Researcher: The target is the ATP synthase epsilon chain: MAELNVEIVSEERSIWSGAASAVSARTVNGEIGILPGHTPMLAVLGDGEVVVRTTDGGTVTAQAHGGFFSVDHDRVVIAATSARLGDAAAA

The starting binder is a nanobody: QVQLQESGGGLVQPGGSLRLSCAASGYTSGLVQANWVRQAPGEGREWVSGILADGGGTYYADSVKGRFTIARDNVKNTLYLLMDSLKSDDTAVYYCARINLDLPLSPFLLYWGQGTQVTVSS

A model of the two together, with the target as the first chain:
Amino acid sequence: MAELNVEIVSEERSIWSGAASAVSARTVNGEIGILPGHTPMLAVLGDGEVVVRTTDGGTVTAQAHGGFFSVDHDRVVIAATSARLGDAAAA
Amino acid sequence: QVQLQESGGGLVQPGGSLRLSCAASGYTSGLVQANWVRQAPGEGREWVSGILADGGGTYYADSVKGRFTIARDNVKNTLYLLMDSLKSDDTAVYYCARINLDLPLSPFLLYWGQGTQVTVSS
């Protein structure tokens, strides 16, 4: 099964990294969702929730406030001006 | 620590051109992406342009496509924004931002510069 390699970072700190089957985020232009195989893209994060579906069937949620989102060759980078992990959703 | 220093801003007439530079110093390996962001007085930050490392391409906001060009000089560790056909709406402080991942020395970092003022007025 194809997978994404996800990095969620804030200024000078790692928030979370891992393998994922899907990522969604809020950009300034609306919600986006990313699956493996997505074409290269760069977008501006808005304020809101980043949701990562992990490859083991779980969910990771982070709150992010501003910053950048990119995907390229299944590598997803979410670089937020400020970010924190939320409570993990039950699988 | 990586430090970013923007330069090249100034006062220019509409239709004019400027080249902004963002020099990176300190620990600079592991670049993932670099961006230009601007902020006009009383407004939020507006992304202008970005470049992905390793051939992921260059990207532009619709408001600057065809007028601005982002470029990198890997030898000098410098990011550029070439601005042509400037308009009064381009007046803002321009910041560079750099995302580096450098395992195992430093996992990854988002860095911001101090900003350089661009003023377009007739």

Where do they meet?

Modeller: Mostly on the target's strands, at a hydrophobic surface including V9, L42, V44, F68 and A79, and on its S10 to S14 loop. Numbering is sequential along each chain, without an antibody scheme. All structures and binding outcomes here are computed, not measured.

Researcher: Binder L110, in CDR3, rests against target E11, F68 and A79. Would L110Y be predicted to mature affinity?

Modeller: No, predicted affinity erodes. No reliable binding arrangement emerges, though the larger, rigid ring may fit this spot poorly.

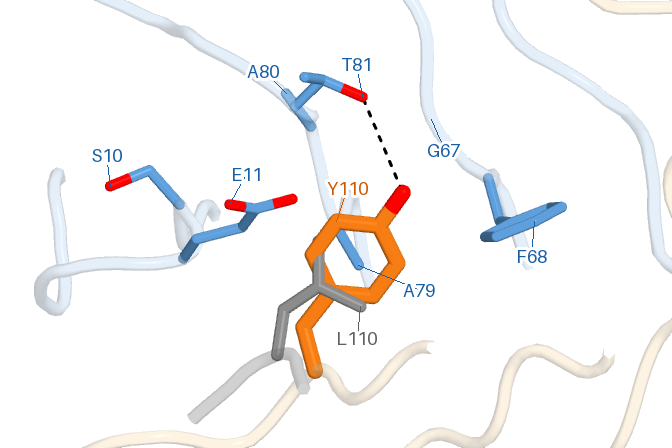
L110Y, with the old side chain gray, the new one orange, and target residues including E11, F68 and A79 blue. Here and below, any dashes link polar atoms that lie close in one sampled model; a bond that most other predictions lack is treated as absent in the text.

Researcher: L101T+L110Q changes that leucine and binder L101, which grazes target R75. True or false: the pair strengthens modelled binding.

Modeller: False; modelled binding gets far weaker, and the binder's placement is uncertain. Polar glutamine may suit the hydrophobic patch badly, but neither substitution is isolated.

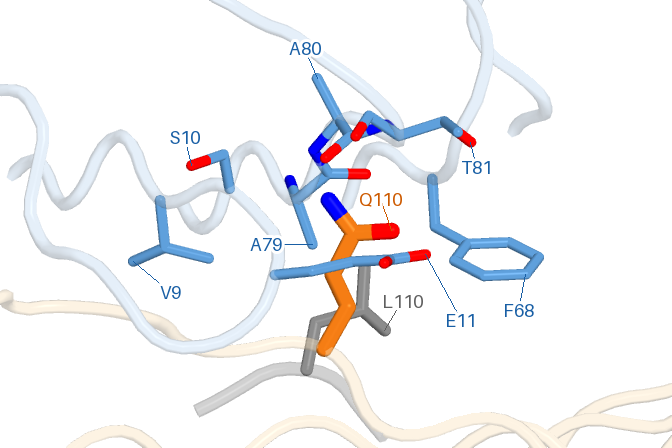
L110Q laid onto the earlier design's pose, near target E11, F68 and A79.

Researcher: Binder L52, in CDR2, touches target L42. Up, down, or flat: predicted binding after L52F?

Modeller: Sharply down, with no dependable complex to inspect. Both residues are hydrophobic, so size or shape is the likely problem.

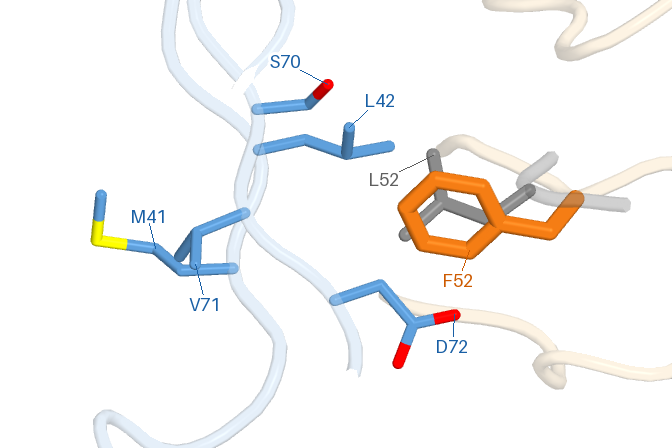
L52F beside target M41, L42 and D72.

Researcher: Binder F108, in CDR3, lies against target V9. Is the F108L candidate expected to hold on as well?

Modeller: Yes, and far better in the prediction, making it the best design so far. L108 contacts target E7 as well as V9, and binder Y59 gains a hydrogen bond to the target's P40 backbone. A smaller aliphatic side chain may let the whole interface settle.

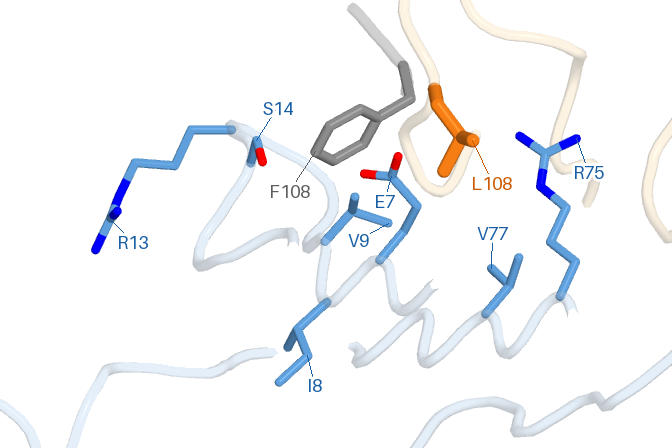
F108L beside target E7, V9 and V77.

Researcher: Besides that bond, binder Y59 touches target M41 and L42. Would Y59H count as affinity-maturing in the model?

Modeller: No, predicted affinity falls steeply. H59 keeps only target L42, although the binder's G56 backbone gains a hydrogen bond to target D72. Histidine probably lacks the reach to replace tyrosine's hydroxyl.

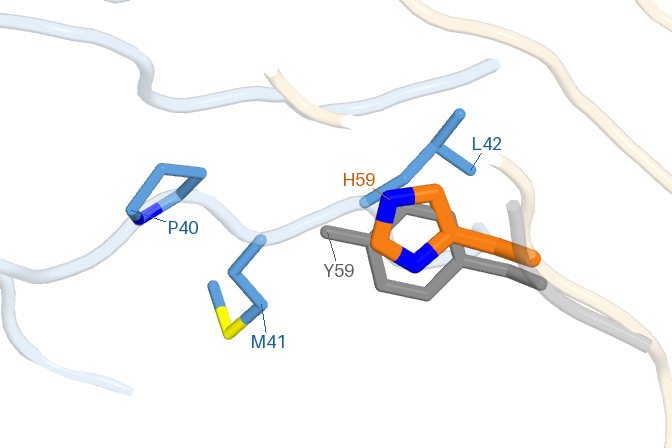
Y59H beside target P40, M41 and L42.

Researcher: Binder D54 skims target D72, and binder I99 contacts target A79. True or false: D54E+I99V strengthens predicted binding.

Modeller: True, predicted binding improves, and both substitutions carry forward. E54 has no stable contact, and V99 only brushes target V77 and A79. Binder V32 gains target V77, while binder W47 loses target L42. The smaller valine might allow closer seating, but neither change can take the credit alone.

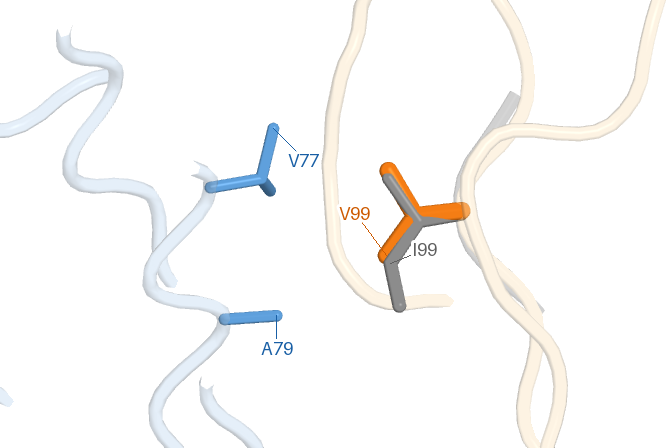
I99V beside target V77 and A79.

Researcher: Binder N35 meets target F68, while binder G56 lightly touches target P40 and D72. Is modelled binding up, down, or flat after N35F+G56D?

Modeller: Down. F35 spans target L42, V44 and F68, and D56 finds no steady partner. Other contacts appear, but binder V32 and V37 lose theirs and Y59 loses its hydrogen bond. The added bulk or charge may unsettle the existing fit.

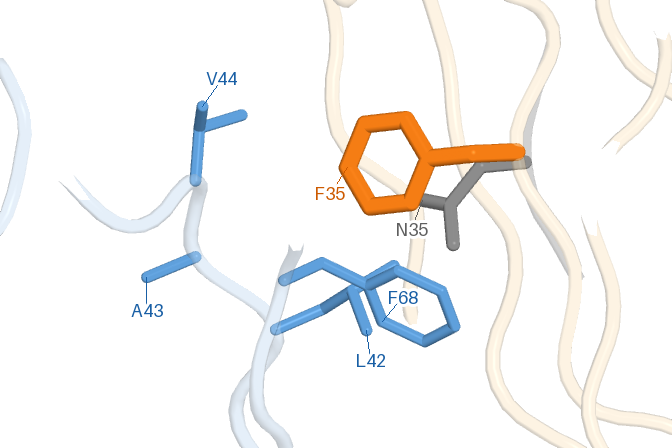
N35F beside target L42, V44 and F68.

Researcher: Binder A97 also sits against target F68. Does the A97Y candidate hold on as well in the model?

Modeller: No, it is predicted to hold far less well. Y97 still meets F68, but the binder shifts, gaining contacts with target L42, D72 and R75 while losing others with V9, E12 and V77. The ring probably needs more room than this position offers.

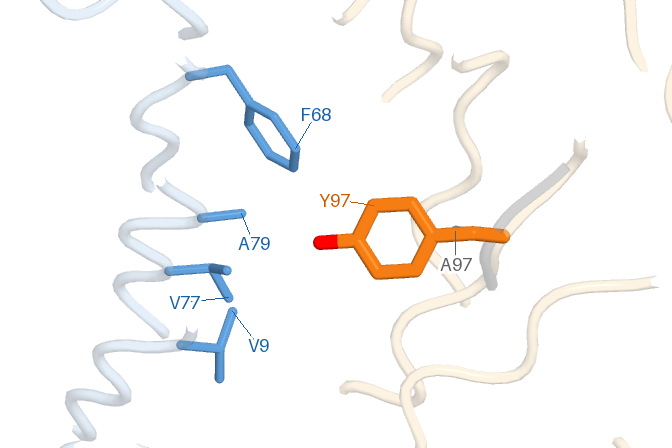
A97Y near target V9, F68 and A79, with the old binder laid onto the new pose.

Researcher: Binder L108 contacts target E7 and V9. Would L108M be expected to mature affinity?

Modeller: Yes, predicted affinity rises, and this becomes the best design so far. M108 touches the same residues, so the contacts don't explain the gain. Its flexible chain may follow the surface better.

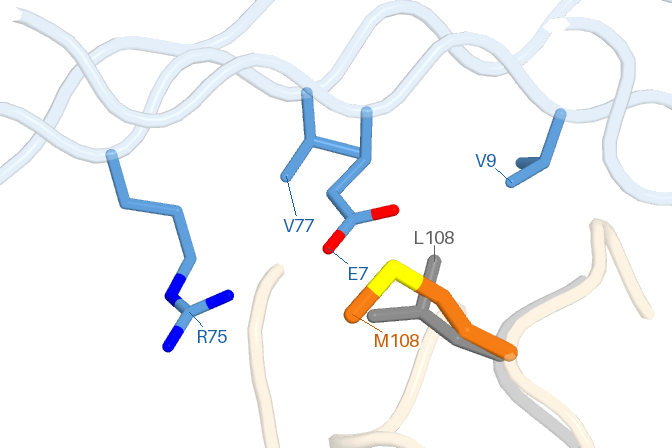
L108M beside target E7, V9 and V77.

Researcher: Binder G55 just reaches target P40. True or false: G55S strengthens computed binding.

Modeller: False; computed binding is essentially unchanged, so glycine stays. S55 rests on target P40 and hydrogen-bonds to D72, and its neighbours gain contacts with target D72 and H73, while binder V32 loses target V77. The new hydrogen bonds may merely repay the cost of displacing water.

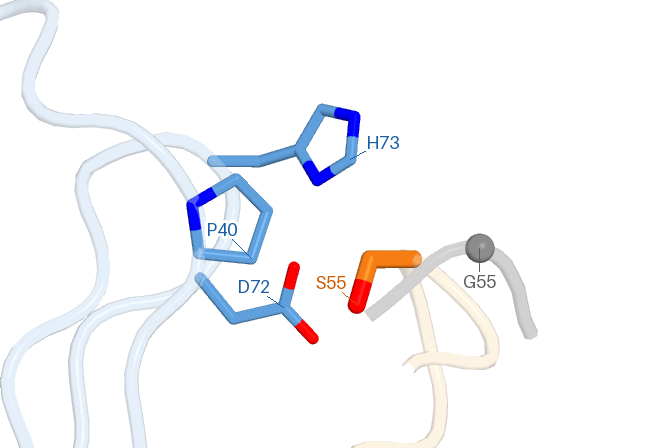
G55S beside target P40, D72 and H73.

Researcher: Binder L110 now shares a backbone hydrogen bond with target S10, alongside its E11, F68 and A79 contacts. Which way does predicted binding go with L110K?

Modeller: Far down. K110 loses that bond and makes only glancing contacts, and binder M108, L109 and W112 each lose a partner. Despite the acidic target E11 nearby, burying a charge beside F68 is probably costly.

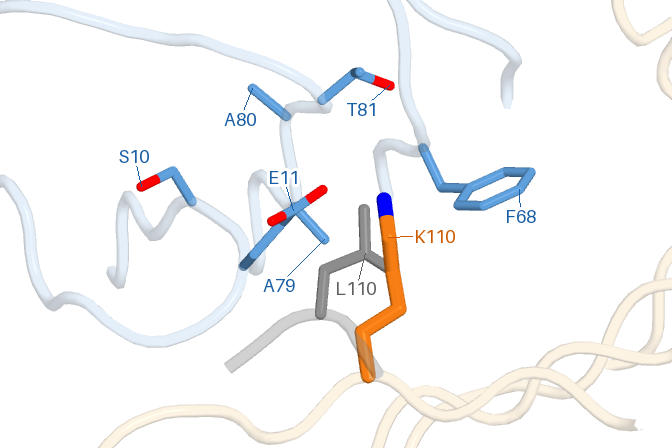
L110K beside target S10, E11, F68 and A79.

Researcher: Binder Q33 touches target L42 and hydrogen-bonds to S70, while binder G50 grazes L42. Is Q33P+G50M expected to hold on as well?

Modeller: No, its predicted hold is much weaker, with no trustworthy placement. Proline removes the hydrogen-bonding side chain and methionine may crowd target L42; either could be responsible.

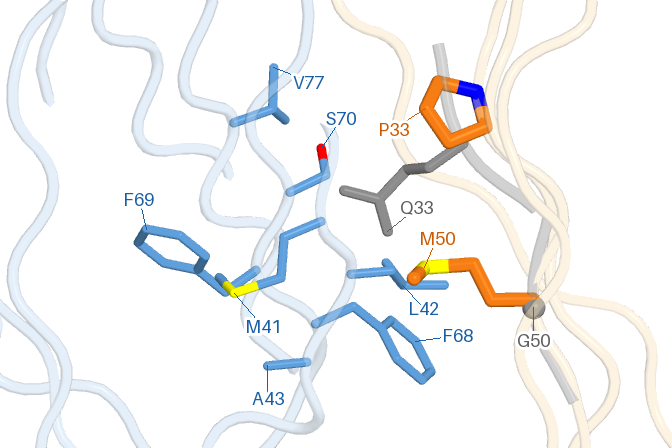
Q33P+G50M laid onto the earlier design's pose, near target L42, F68 and S70.

Researcher: Binder V32, in CDR1, leans on target V77. Would V32D mature modelled affinity?

Modeller: No, modelled affinity erodes badly. D32 keeps no lasting contact, and binder Y59 loses its bond to target P40. A carboxylate is probably a poor partner for the target's nonpolar valine.

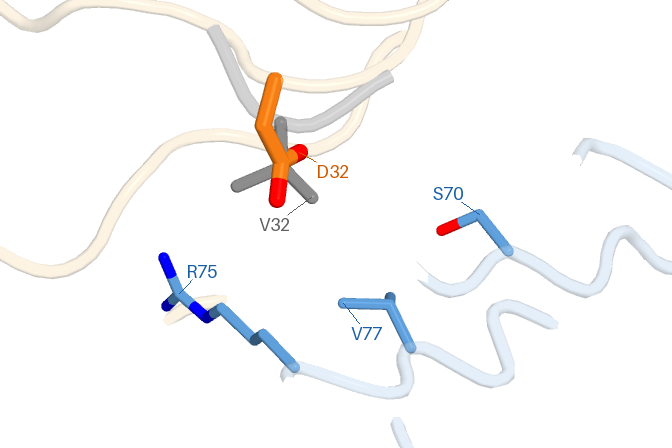
V32D beside target S70, R75 and V77.

Researcher: G50Y+L109M changes the binder glycine near target L42 and the leucine lying along target E12 and R13. True or false: predicted binding strengthens.

Modeller: False; it is predicted to be far weaker, and the arrangement is unresolved. Tyrosine may be too large for position 50, while the effect of L109M alone remains unknown.

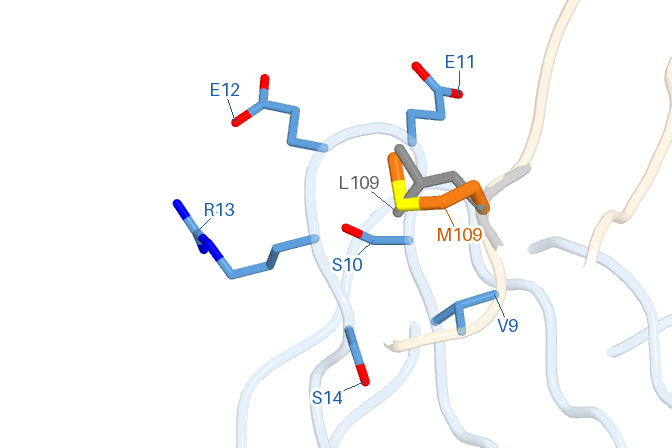
L109M laid onto the earlier design's pose, near target E11, E12 and R13.

Researcher: Binder N35 touches target F68, and binder L52 now covers target P40, M41 and L42. Up, down, or flat for computed binding after N35M+L52V?

Modeller: Down by a lot, and the binder shifts. M35 trades target F68 for L42, A43 and V44, while V52 loses L42. Binder V99 picks up target F68, but V37 and W47 let it go, and V32 loses target V77. Lengthening one side chain and shortening the other may tilt the binding face.

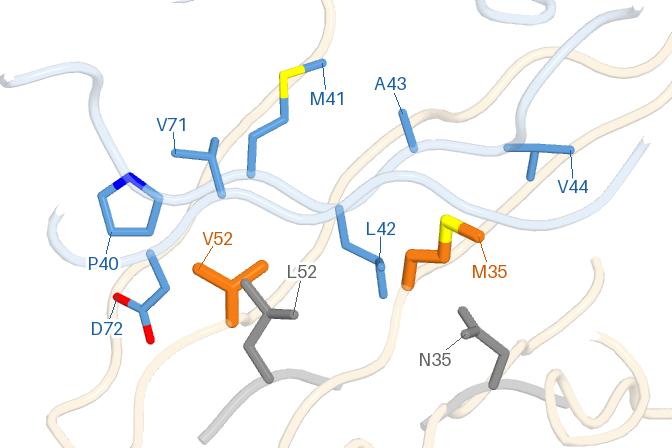
N35M+L52V beside target P40, M41, L42 and V44.

Researcher: With G50V alone, at that faint contact with target L42, does the modelled binder hold on as well?

Modeller: No, far less well in the prediction, and it cannot be placed reliably. Even valine seems too large, which fits the outcomes of the pairs containing methionine or tyrosine here.

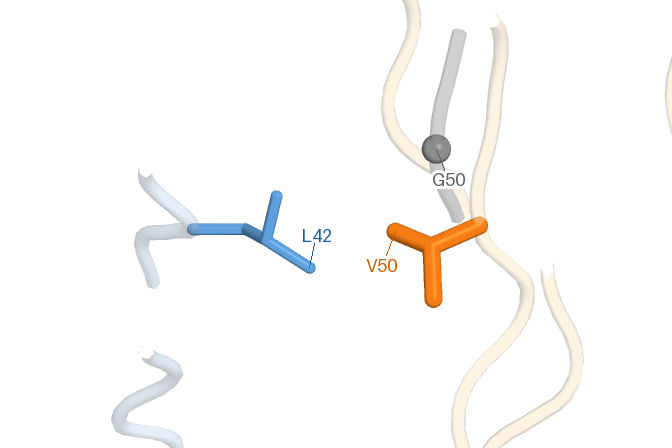
G50V beside target L42.

Researcher: Binder Q33 engages target L42 and S70, and binder M108 meets target E7 and V9. Would Q33A+M108L be predicted to mature affinity?

Modeller: No, predicted affinity drops heavily. A33 has no steady contact, while L108 touches target E7, V9 and V77. Binder V99 and P107 gain contacts, and V32 loses its own. Leucine already ranks below methionine at 108, and losing glutamine's hydrogen bond and packing probably adds to the cost.

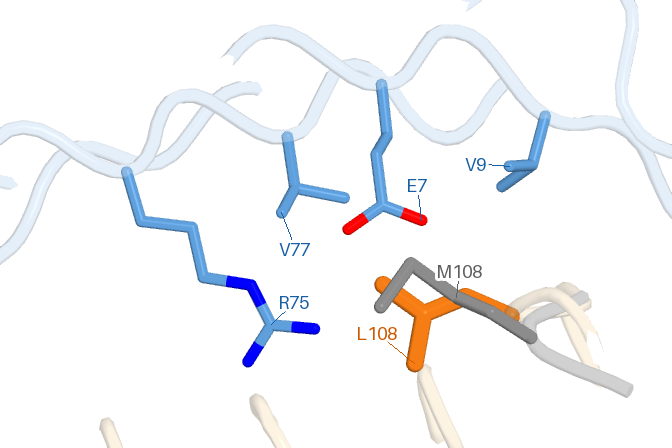
M108L beside target E7, V9 and V77.

Researcher: L110N replaces the binder leucine at target S10, E11, F68 and A79. True or false: it strengthens modelled binding.

Modeller: False; modelled binding weakens greatly, with no convincing complex. Asparagine is close to leucine in size, suggesting that this position needs nonpolar character as well as fit.

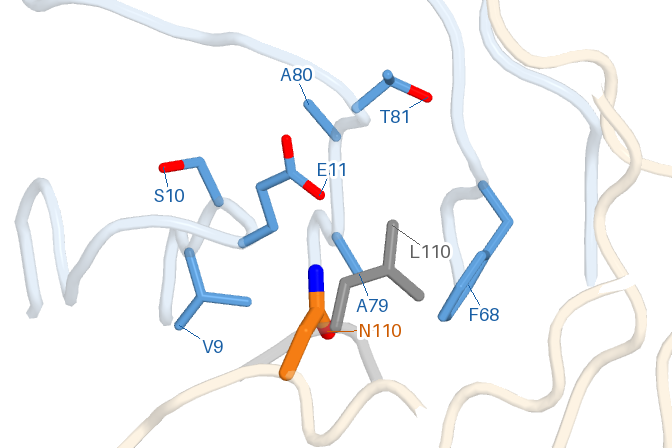
L110N beside target S10, E11, F68 and A79.

Researcher: Which candidate ranks best overall?

Modeller: The one carrying D54E+I99V+F108M relative to the start. It is predicted to bind far better, with a confidently modelled interface: QVQLQESGGGLVQPGGSLRLSCAASGYTSGLVQANWVRQAPGEGREWVSGILAEGGGTYYADSVKGRFTIARDNVKNTLYLLMDSLKSDDTAVYYCARVNLDLPLSPMLLYWGQGTQVTVSS

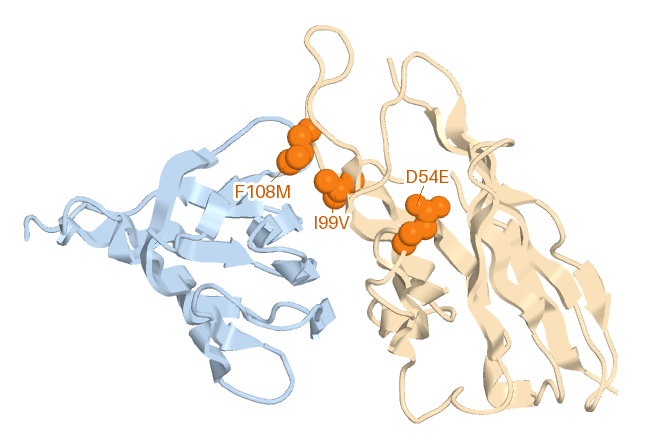
The final complex, with the target pale blue, the binder pale orange and the side chains of D54E+I99V+F108M as orange spheres.

Researcher: What does this target want from a binder?

Modeller: The predictions favor a snug, largely hydrophobic surround for target F68, built from binder N35, V37, W47, A97, L110 and W112. Leucine at 110 outranks the aromatic, polar and charged alternatives tried. Over target E7 and V9, binder position 108 does best with flexible methionine, then leucine, with phenylalanine well behind.

Around target L42, they favor keeping binder L52, glycine at 50, and two residues that combine packing with a hydrogen bond: Q33 to target S70 and Y59 to the target's P40 backbone. Nonpolar binder V32 suits target V77, while E54 and V99 are supported only as a pair.

They argue against extra bulk at binder positions 50, 52 and 97, aspartate at 32 and lysine at 110. Added contacts bring no assured gain in predicted binding, especially when they displace existing ones.